Side-chain swaps in a minibinder against a Bacillales pathogenicity locus protein

The target was a pathogenicity locus protein from Bacillales, possibly a single domain of it. Its site combined helices and loops bearing exposed tryptophans and charged side chains. All structures and effects described here came from computation, and none from experiment.

Target sequence: MSRKSPKLPLTDEERSALRKEKIRLGDIFELYPDVLSERLNISMARARYLVGMSIFQRIPSIGPNMAHNVVEDLGFHSYEDIKDEKGEDLIIDLEKKYGVWMDPCVEDSLRCVVHHANNPASKKNWWDFTTQRKNYRQTHGYPSDRPTKAWDEGRTS

Starting binder, 87 residues: MVSRRELYEVLRRLEQFIRENMDLTEEEIDAVMDFLREMVEEQMIGKGLTRAQARRRLQGRVSQAAYVMDNPELGRELRALIKELLS

Predicted complex (target, then binder):
């Protein structure tokens, strides 16, 4: 399977419409949301979500879970939307939304996304940002109001 | 109490398991193992953890790595091995 195809939570109707319109999954990332909305007969919000999911999964080491967090939870749908953000701030926003702290590879992944938004030709993976994150957190720490409940504790309770 | 030696043996067994049973690239294996080692060295050695506490922390970290990597099999298999090794 090509690494160009995003994993998208498509409905059966969306799959059928893509097939009818001869739109490959790997090509969705370059479509404008209004074009996709018309061709699939879906809402503009759904089209923005599917396009954003497709865009961020083109980033090395970034899959559907992290793309979902970026698009749905944080509200970014393009490189332009996220390029001026900082990974150290985005992880705090994400933790606040869920009320849990998350392991630092999530921050590394967000740093990777922001990097690629500013450097589209980069081949870096999320683990290439671990040193940057460790240096930042050793110097600045975390906010004093960081959630104390772990990500997996919240999901298992 | 879990010892330094036991924790490094767990890491060794996890890496061996991944290399023998999982379809990860060398880069991915290194990333996962560096991520697990970071927790062991910075948050677990010398902290007086029970085996149950160490098991829970490592299982949680594996779950987060599996989430980021979109690899639920990695999460499932490593959590089971950690449970066996730190039961």
């Amino acid at each position: 399977m090509s690494r160009k195809s995003p994993k998208l939570p498509l409905t059966d109707e969306e799959r059928s419409a893509l097939r009818k319109e001869k739109i490959r999954l790997g090509d969705i990332f370059e479509l404008y949301p209004d074009v996709l909305s018309e061709r699939l007969n879906i809402s503009m919000a759904r089209a923005r979500y599917l396009v954003g999911m497709s865009i961020f999964q083109r980033i090395p080491s970034i899959g559907p879970n992290m793309a979902h967090n970026v698009v749905e939870d944080l509200g970014f749908h393009s490189y332009e939307d996220i390029k001026d953000e900082k990974g150290e701030d985005l992880i705090i926003d994400l933790e606040k939304k869920y009320g849990v702290w998350m392991d630092p590879c999530v921050e590394d992944s967000l740093r990777c996304v922001v990097h690629h938004a500013n450097n589209p030709a980069s081949k870096k993976n999320w683990w290439d940002f671990t040193t940057q994150r460790k240096n930042y957190r050793q110097t600045h720490g975390y906010p004093s109001d960081r959630p104390t409940k772990a990500w997996d504790e919240g999901r298992t309770s | 109490m879990v010892s330094r030696r036991e924790l490094y043996e767990v890491l060794r067994r996890l890496e061996q398991f991944i290399r023998e049973n999982m379809d990860l690239t060398e880069e991915e294996i290194d990333a996962v193992m560096d991520f697990l080692r970071e927790m062991v060295e910075e948050q677990m050695i010398g902290k007086g953890l029970t085996r149950a506490q160490a098991r829970r922390r490592l299982q949680g970290r594996v779950s987060q790595a599996a989430y980021v990597m979109d690899n639920p099999e990695l999460g499932r298999e490593l959590r089971a091995l950690i449970k066996e090794l730190l039961s």

The binder met the site mainly through its second helix (including positions 27 to 42), its third (including 59 to 69) and loop residue D70. Every swap was made in the binder, on the current lead, which at first was the starting design.

The first mutant was F35L/E38A/D70Q. F35 had packed on target D103, P104 and C105, E38 had paired with target R133, and D70 had hydrogen-bonded to target G63 and N65. Judged against the current lead, the mutant conferred greatly diminished predicted binding. No reliable pose emerged, and no single swap could be blamed.

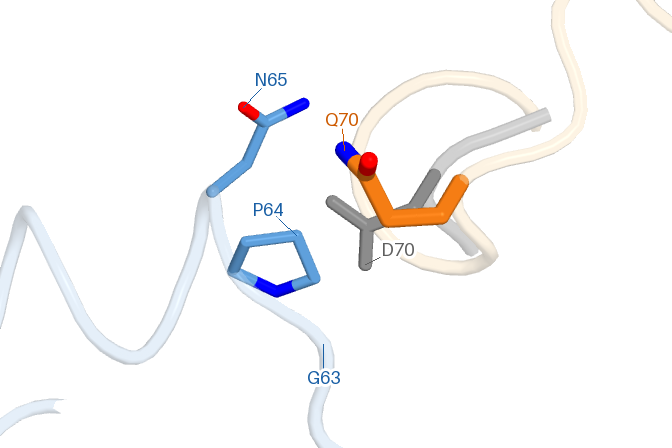
D70Q near target G63, P64 and N65, with the old side chain gray, the new one orange and target residues blue. These views use one predicted model apiece and draw its polar contacts as dashes; the description keeps to bonds found in a majority of the models.

G60E replaced a third-helix glycine that had only grazed target D103 and D152. This binder was expected to bind far less avidly than the current lead. The glutamate lay near those aspartates and target E153, and binder Q64 lost its packing on target C105 and V106. Repulsion from an acidic patch was the likely cause.

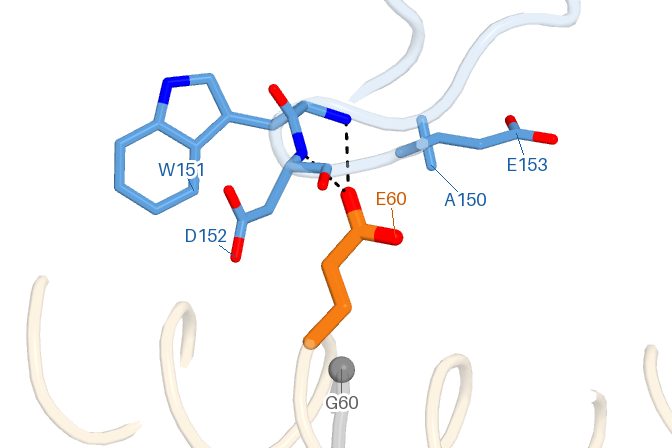
G60E beside target A150, W151, D152 and E153.

D70R changed the loop aspartate that had rested on target G63, P64 and N65. The swap sharply weakened predicted affinity and left the placement uncertain. A long, positive arginine probably could not reproduce the short aspartate's hydrogen bonds to the target backbone.

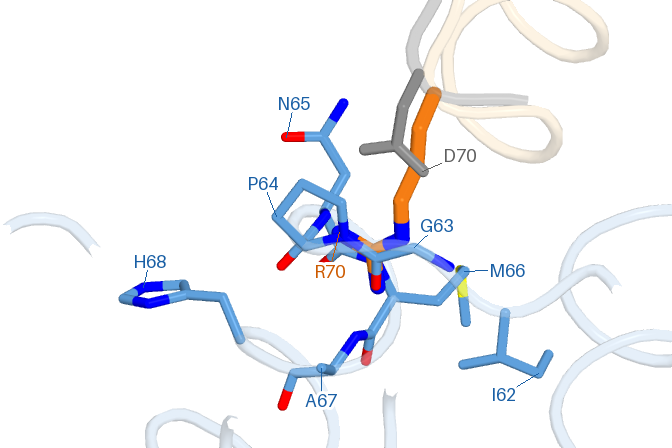
D70R overlaid on the earlier design's pose, with target I62 through H68.

Next came E27L/E42F/Q64H. E27 had lain against target W127, E42 had paired with target K134, and Q64 had hydrogen-bonded to the backbone of target D103 while touching C105, V106 and W151. Compared with the current lead, the mutant showed a large loss of predicted affinity. Without a dependable pose, the cause stayed open.

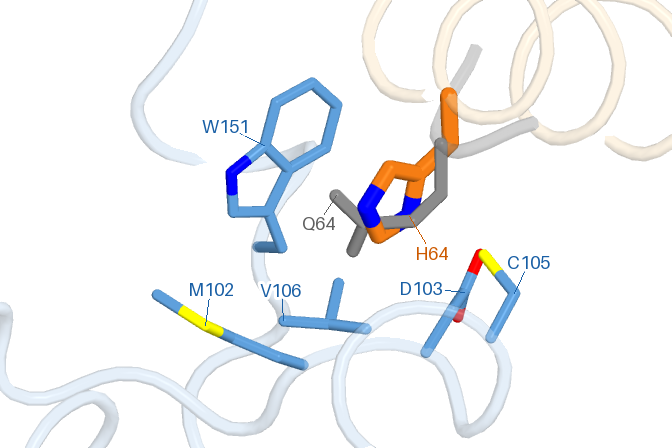
Q64H among target M102, D103, C105, V106 and W151.

E27L/F35L/E38L put leucines along the second helix, where the old residues had met target W127, D103 to C105, and R133 and K134, respectively. The combination greatly weakened the modelled interaction, and no convincing pose was found. Both mutants containing F35L had fared badly, hinting that the ring mattered, though neither isolated it.

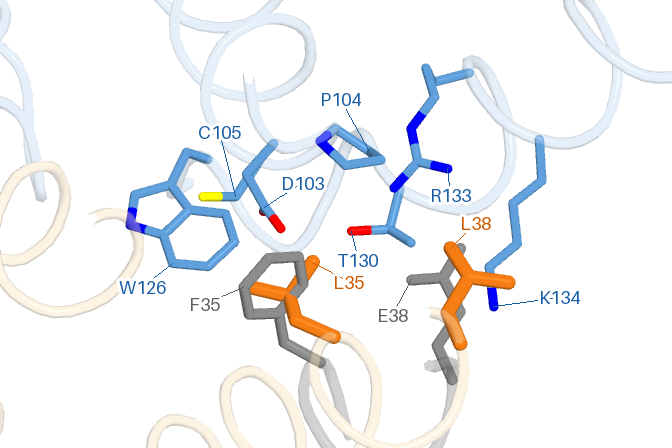
F35L and E38L with target P104, C105, W126, R133 and K134.

In E27F/A31V/Y67F, the first two positions had packed on target W127, while Y67 had hydrogen-bonded to target N65 and N69 and leaned on W151. The prediction was far looser binding than for the current lead. The pose was unreliable, so crowding at W127 and loss of the tyrosine hydroxyl remained only possibilities.

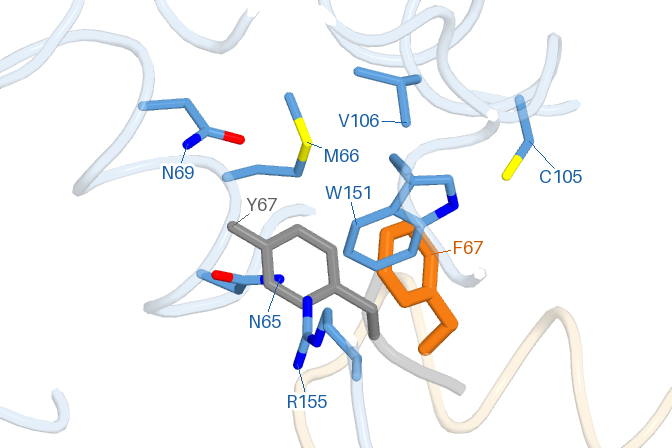
Y67F near target N65, M66, N69 and W151.

E27K reversed the charge of the residue lying on target W127. Against the current lead, it conferred much poorer computed binding. The lysine scarcely reached W127, and farther away binder E42 lost its salt bridge to target K134 and Q64 its contact with target C105. These changes did not clearly explain so large a drop.

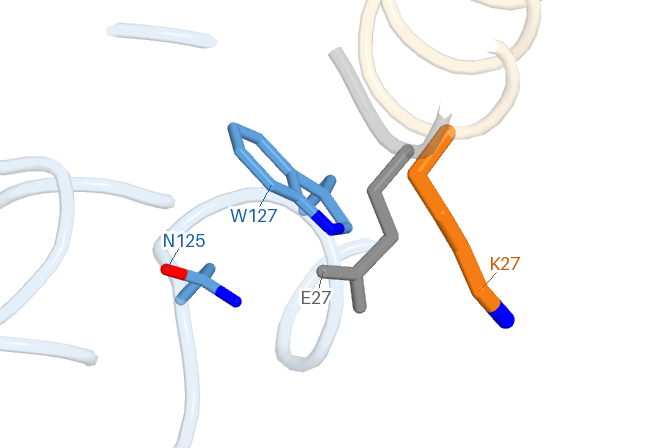
E27K beside target N125 and W127.

D70G removed the side chain from the residue hydrogen-bonded to target G63 and N65. This binder was predicted to bind much less avidly than the current lead. Glycine only brushed the site, and binder Y67 lost a hydrogen bond to the backbone of target N65 and its packing on W151. As with glutamine and arginine, the result suggested that aspartate helped secure this end of the interface.

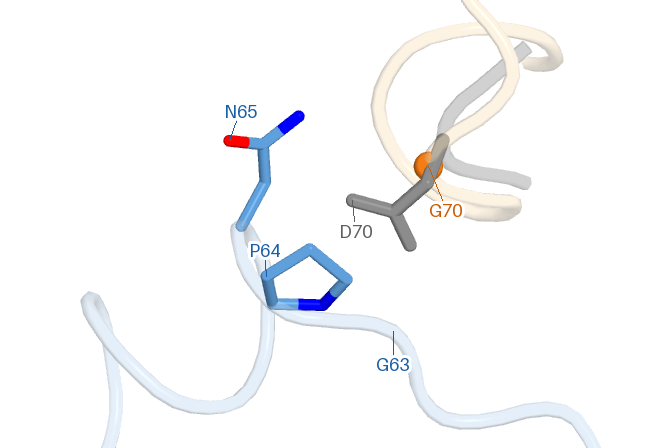
D70G next to target G63, P64 and N65.

F35Q/S63G/Q64L altered the ring on target D103 to C105, a serine skimming target W151, and the glutamine bonded to the backbone of target D103. Predicted affinity fell steeply. Q35 hydrogen-bonded to target D108 and T130, G63 still skimmed W151, and L64 packed on target M102, D103 and W151 without the backbone bond. Losing that bond or the ring may have outweighed the new polar contacts.

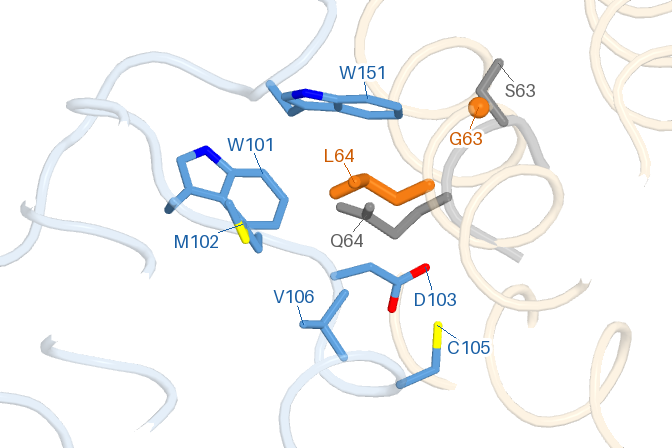
Q64L and S63G with target M102, D103, V106 and W151.

A65I enlarged a third-helix alanine that had lightly touched target C105. Relative to the current lead, the binder showed a gain in predicted affinity, and A65I was carried forward. The isoleucine itself made little contact, but binder F35 moved from target D103 toward W126 and T130, and E38 switched its salt bridge from target R133 to K134. The added bulk probably helped indirectly, by reseating its neighbors.

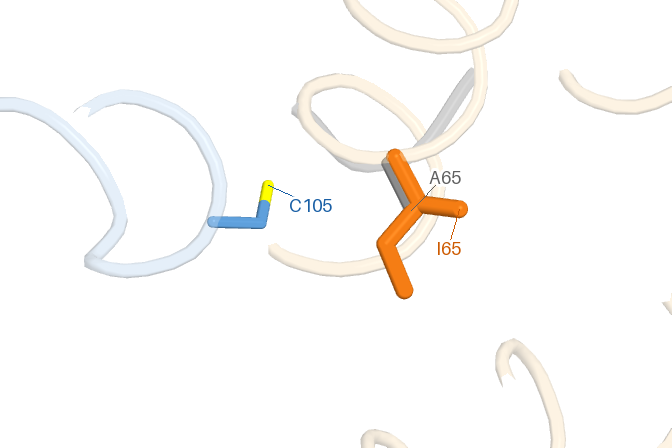
A65I facing target C105.

F35Y added a hydroxyl to the ring now lying on target C105, W126 and T130. It strengthened the modelled interaction and joined A65I in the current lead. Tyrosine packed on target C105, W126 and W127 and hydrogen-bonded to D108 and T130. Q35 had reached the same polar partners, but tyrosine did so with an aromatic ring, which plausibly suited this mixed surface.

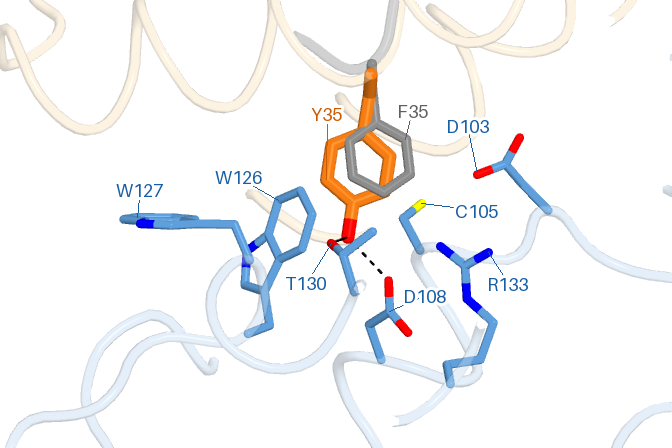
F35Y among target C105, D108, W126, W127 and T130.

In E28P/Q64R/I65V, E28 had rested on target W127, Q64 had bonded to the backbone of target D103, and I65 had grazed target C105 and W126. Predicted binding was about indistinguishable from that of the current lead, which stayed in place. Proline kept the W127 contact, arginine formed a salt bridge with D103, and valine packed on C105 and W126. Binder Y35 traded its hydrogen bond to target D108 for one to D103, so gains and losses may have cancelled.

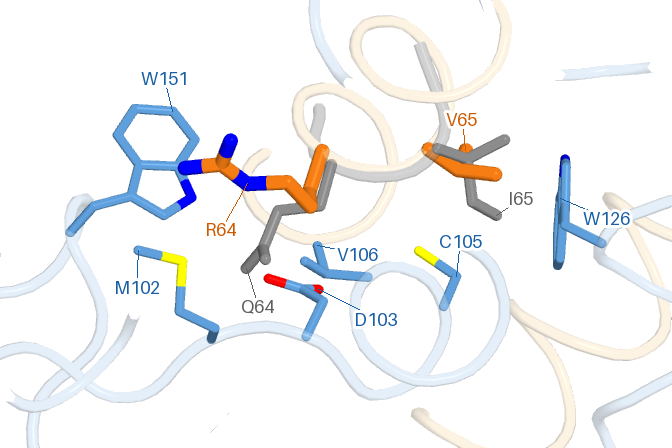
Q64R and I65V with target D103, C105, V106, W126 and W151.

E27I/A31L/Q59N followed. In the current lead, E27 had hydrogen-bonded to target N125 and W127, A31 had packed on W127, and Q59 had no lasting target contact. Judged against that lead, the mutant conferred diminished predicted binding. I27 kept only packing, and L31 reached target W126 as well as W127, but binder E28, Y35 and M69 each lost a tryptophan contact. The bulkier hydrophobic side chains may have held the helix away.

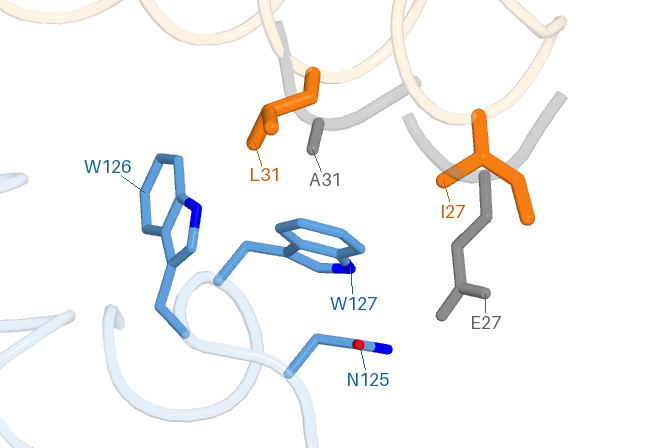
E27I and A31L beside target N125, W126 and W127.

E42A shortened the glutamate paired with target K134. This binder was expected to bind about as avidly as the current lead, and the swap was not kept. Alanine made no steady contact, suggesting that the salt bridge had contributed little, as is common for exposed ion pairs.

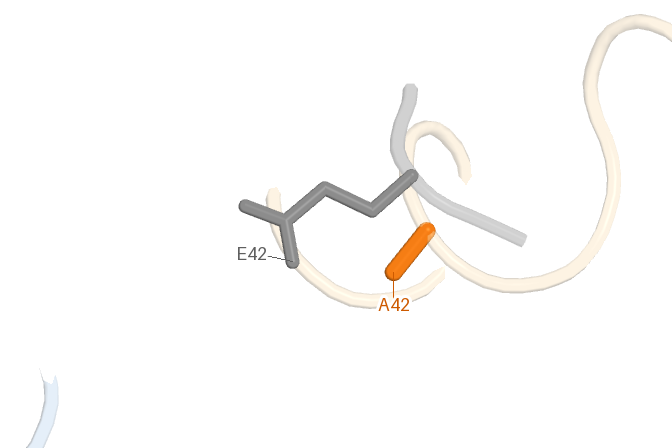
E42A with the old binder overlaid on the new pose and no target residue near enough to draw.

Y35F/M44F/E84D removed the hydroxyl bonded to target D108 and T130 and changed two residues with no steady target contact. Predicted affinity improved, and this mutant became the current lead. The pose shifted: F35 returned to target D103, P104 and C105, and binder M39 gained target W101 and A31 gained target W126. E38 paired with target R133 again, while the salt bridges to K134 disappeared. F44 and D84 stayed off the target but may have altered the binder's own packing. Since tyrosine had earlier beaten phenylalanine, the preferred ring probably depended on context, though no swap could be credited alone.

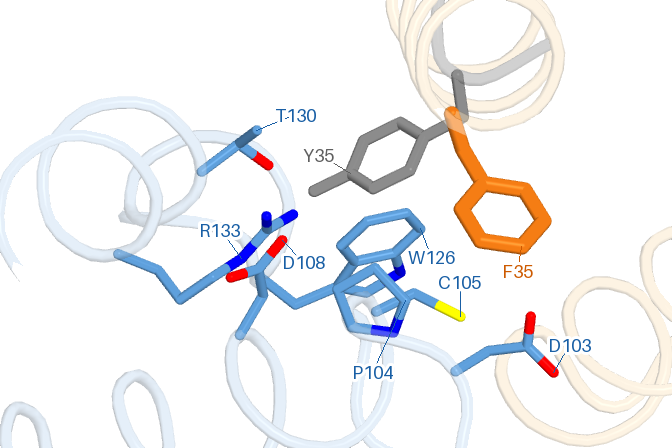
Y35F with target D103, P104, C105, D108, W126 and T130.

E38I replaced the glutamate that had paired with target R133 and packed on K134. Compared with the current lead, it showed essentially no change in predicted affinity and was not adopted. Isoleucine retained the K134 packing without the salt bridge, so that ion pair also seemed dispensable.

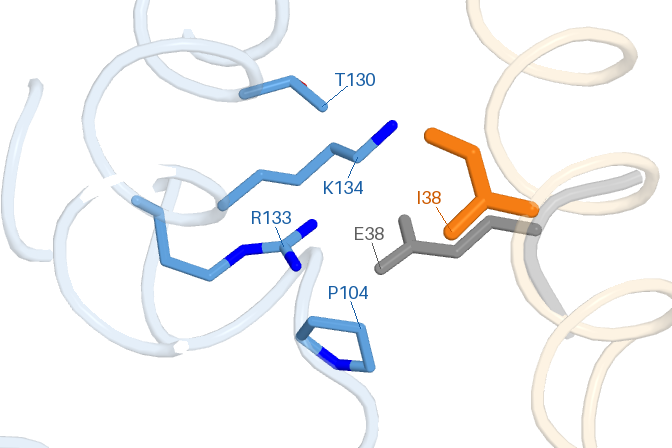
E38I near target P104, T130, R133 and K134.

E27A trimmed the glutamate lying on target W127, close to the like-charged target D128. It left the modelled interaction much as it was, and the current lead stood. Alanine still packed on W127, suggesting that a small side chain sufficed in this pose.

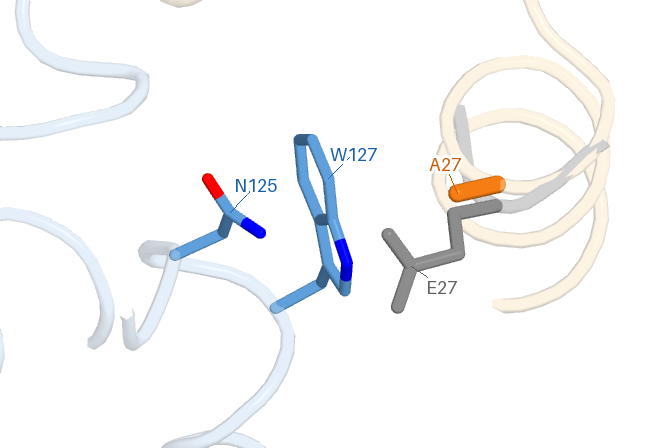
E27A beside target N125 and W127.

The best design overall was therefore the starting binder with M44F/A65I/E84D, position 35 having returned to phenylalanine. It was predicted to bind far better than the start, with a confidently modelled interface.

Final binder: MVSRRELYEVLRRLEQFIRENMDLTEEEIDAVMDFLREMVEEQFIGKGLTRAQARRRLQGRVSQIAYVMDNPELGRELRALIKDLLS

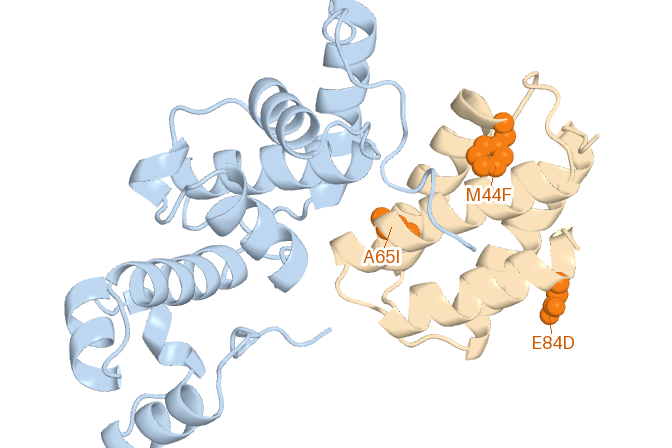
The whole final complex, with the target pale blue, the binder pale orange and side chains that differ from the start as orange spheres.

The predictions favored a nonpolar core in the binder: an aromatic ring at 35 near target C105, and a branched hydrophobic residue at 65 against target C105 and W126, flanked by V68 and M69. Alanine at 31 fitted against target W126 and W127. Around this core, the favored designs had a polar side chain at 64 facing target D103, tyrosine at 67 bonding to target N65 and N69, and aspartate at 70, which ended up on target P64 and paired with K7. Position 60 was best left as glycine, with binder R61 nearby pairing with target D103 and D152.

The salt bridges from binder 38 and 42 each appeared optional, and position 27 tolerated alanine. The predictions argued against glutamate at 60, lysine at 27 and replacing D70. Less firmly, because they were tested only in combinations, they also disfavored nonaromatic residues at 35 and bulky hydrophobic ones at 27 and 31.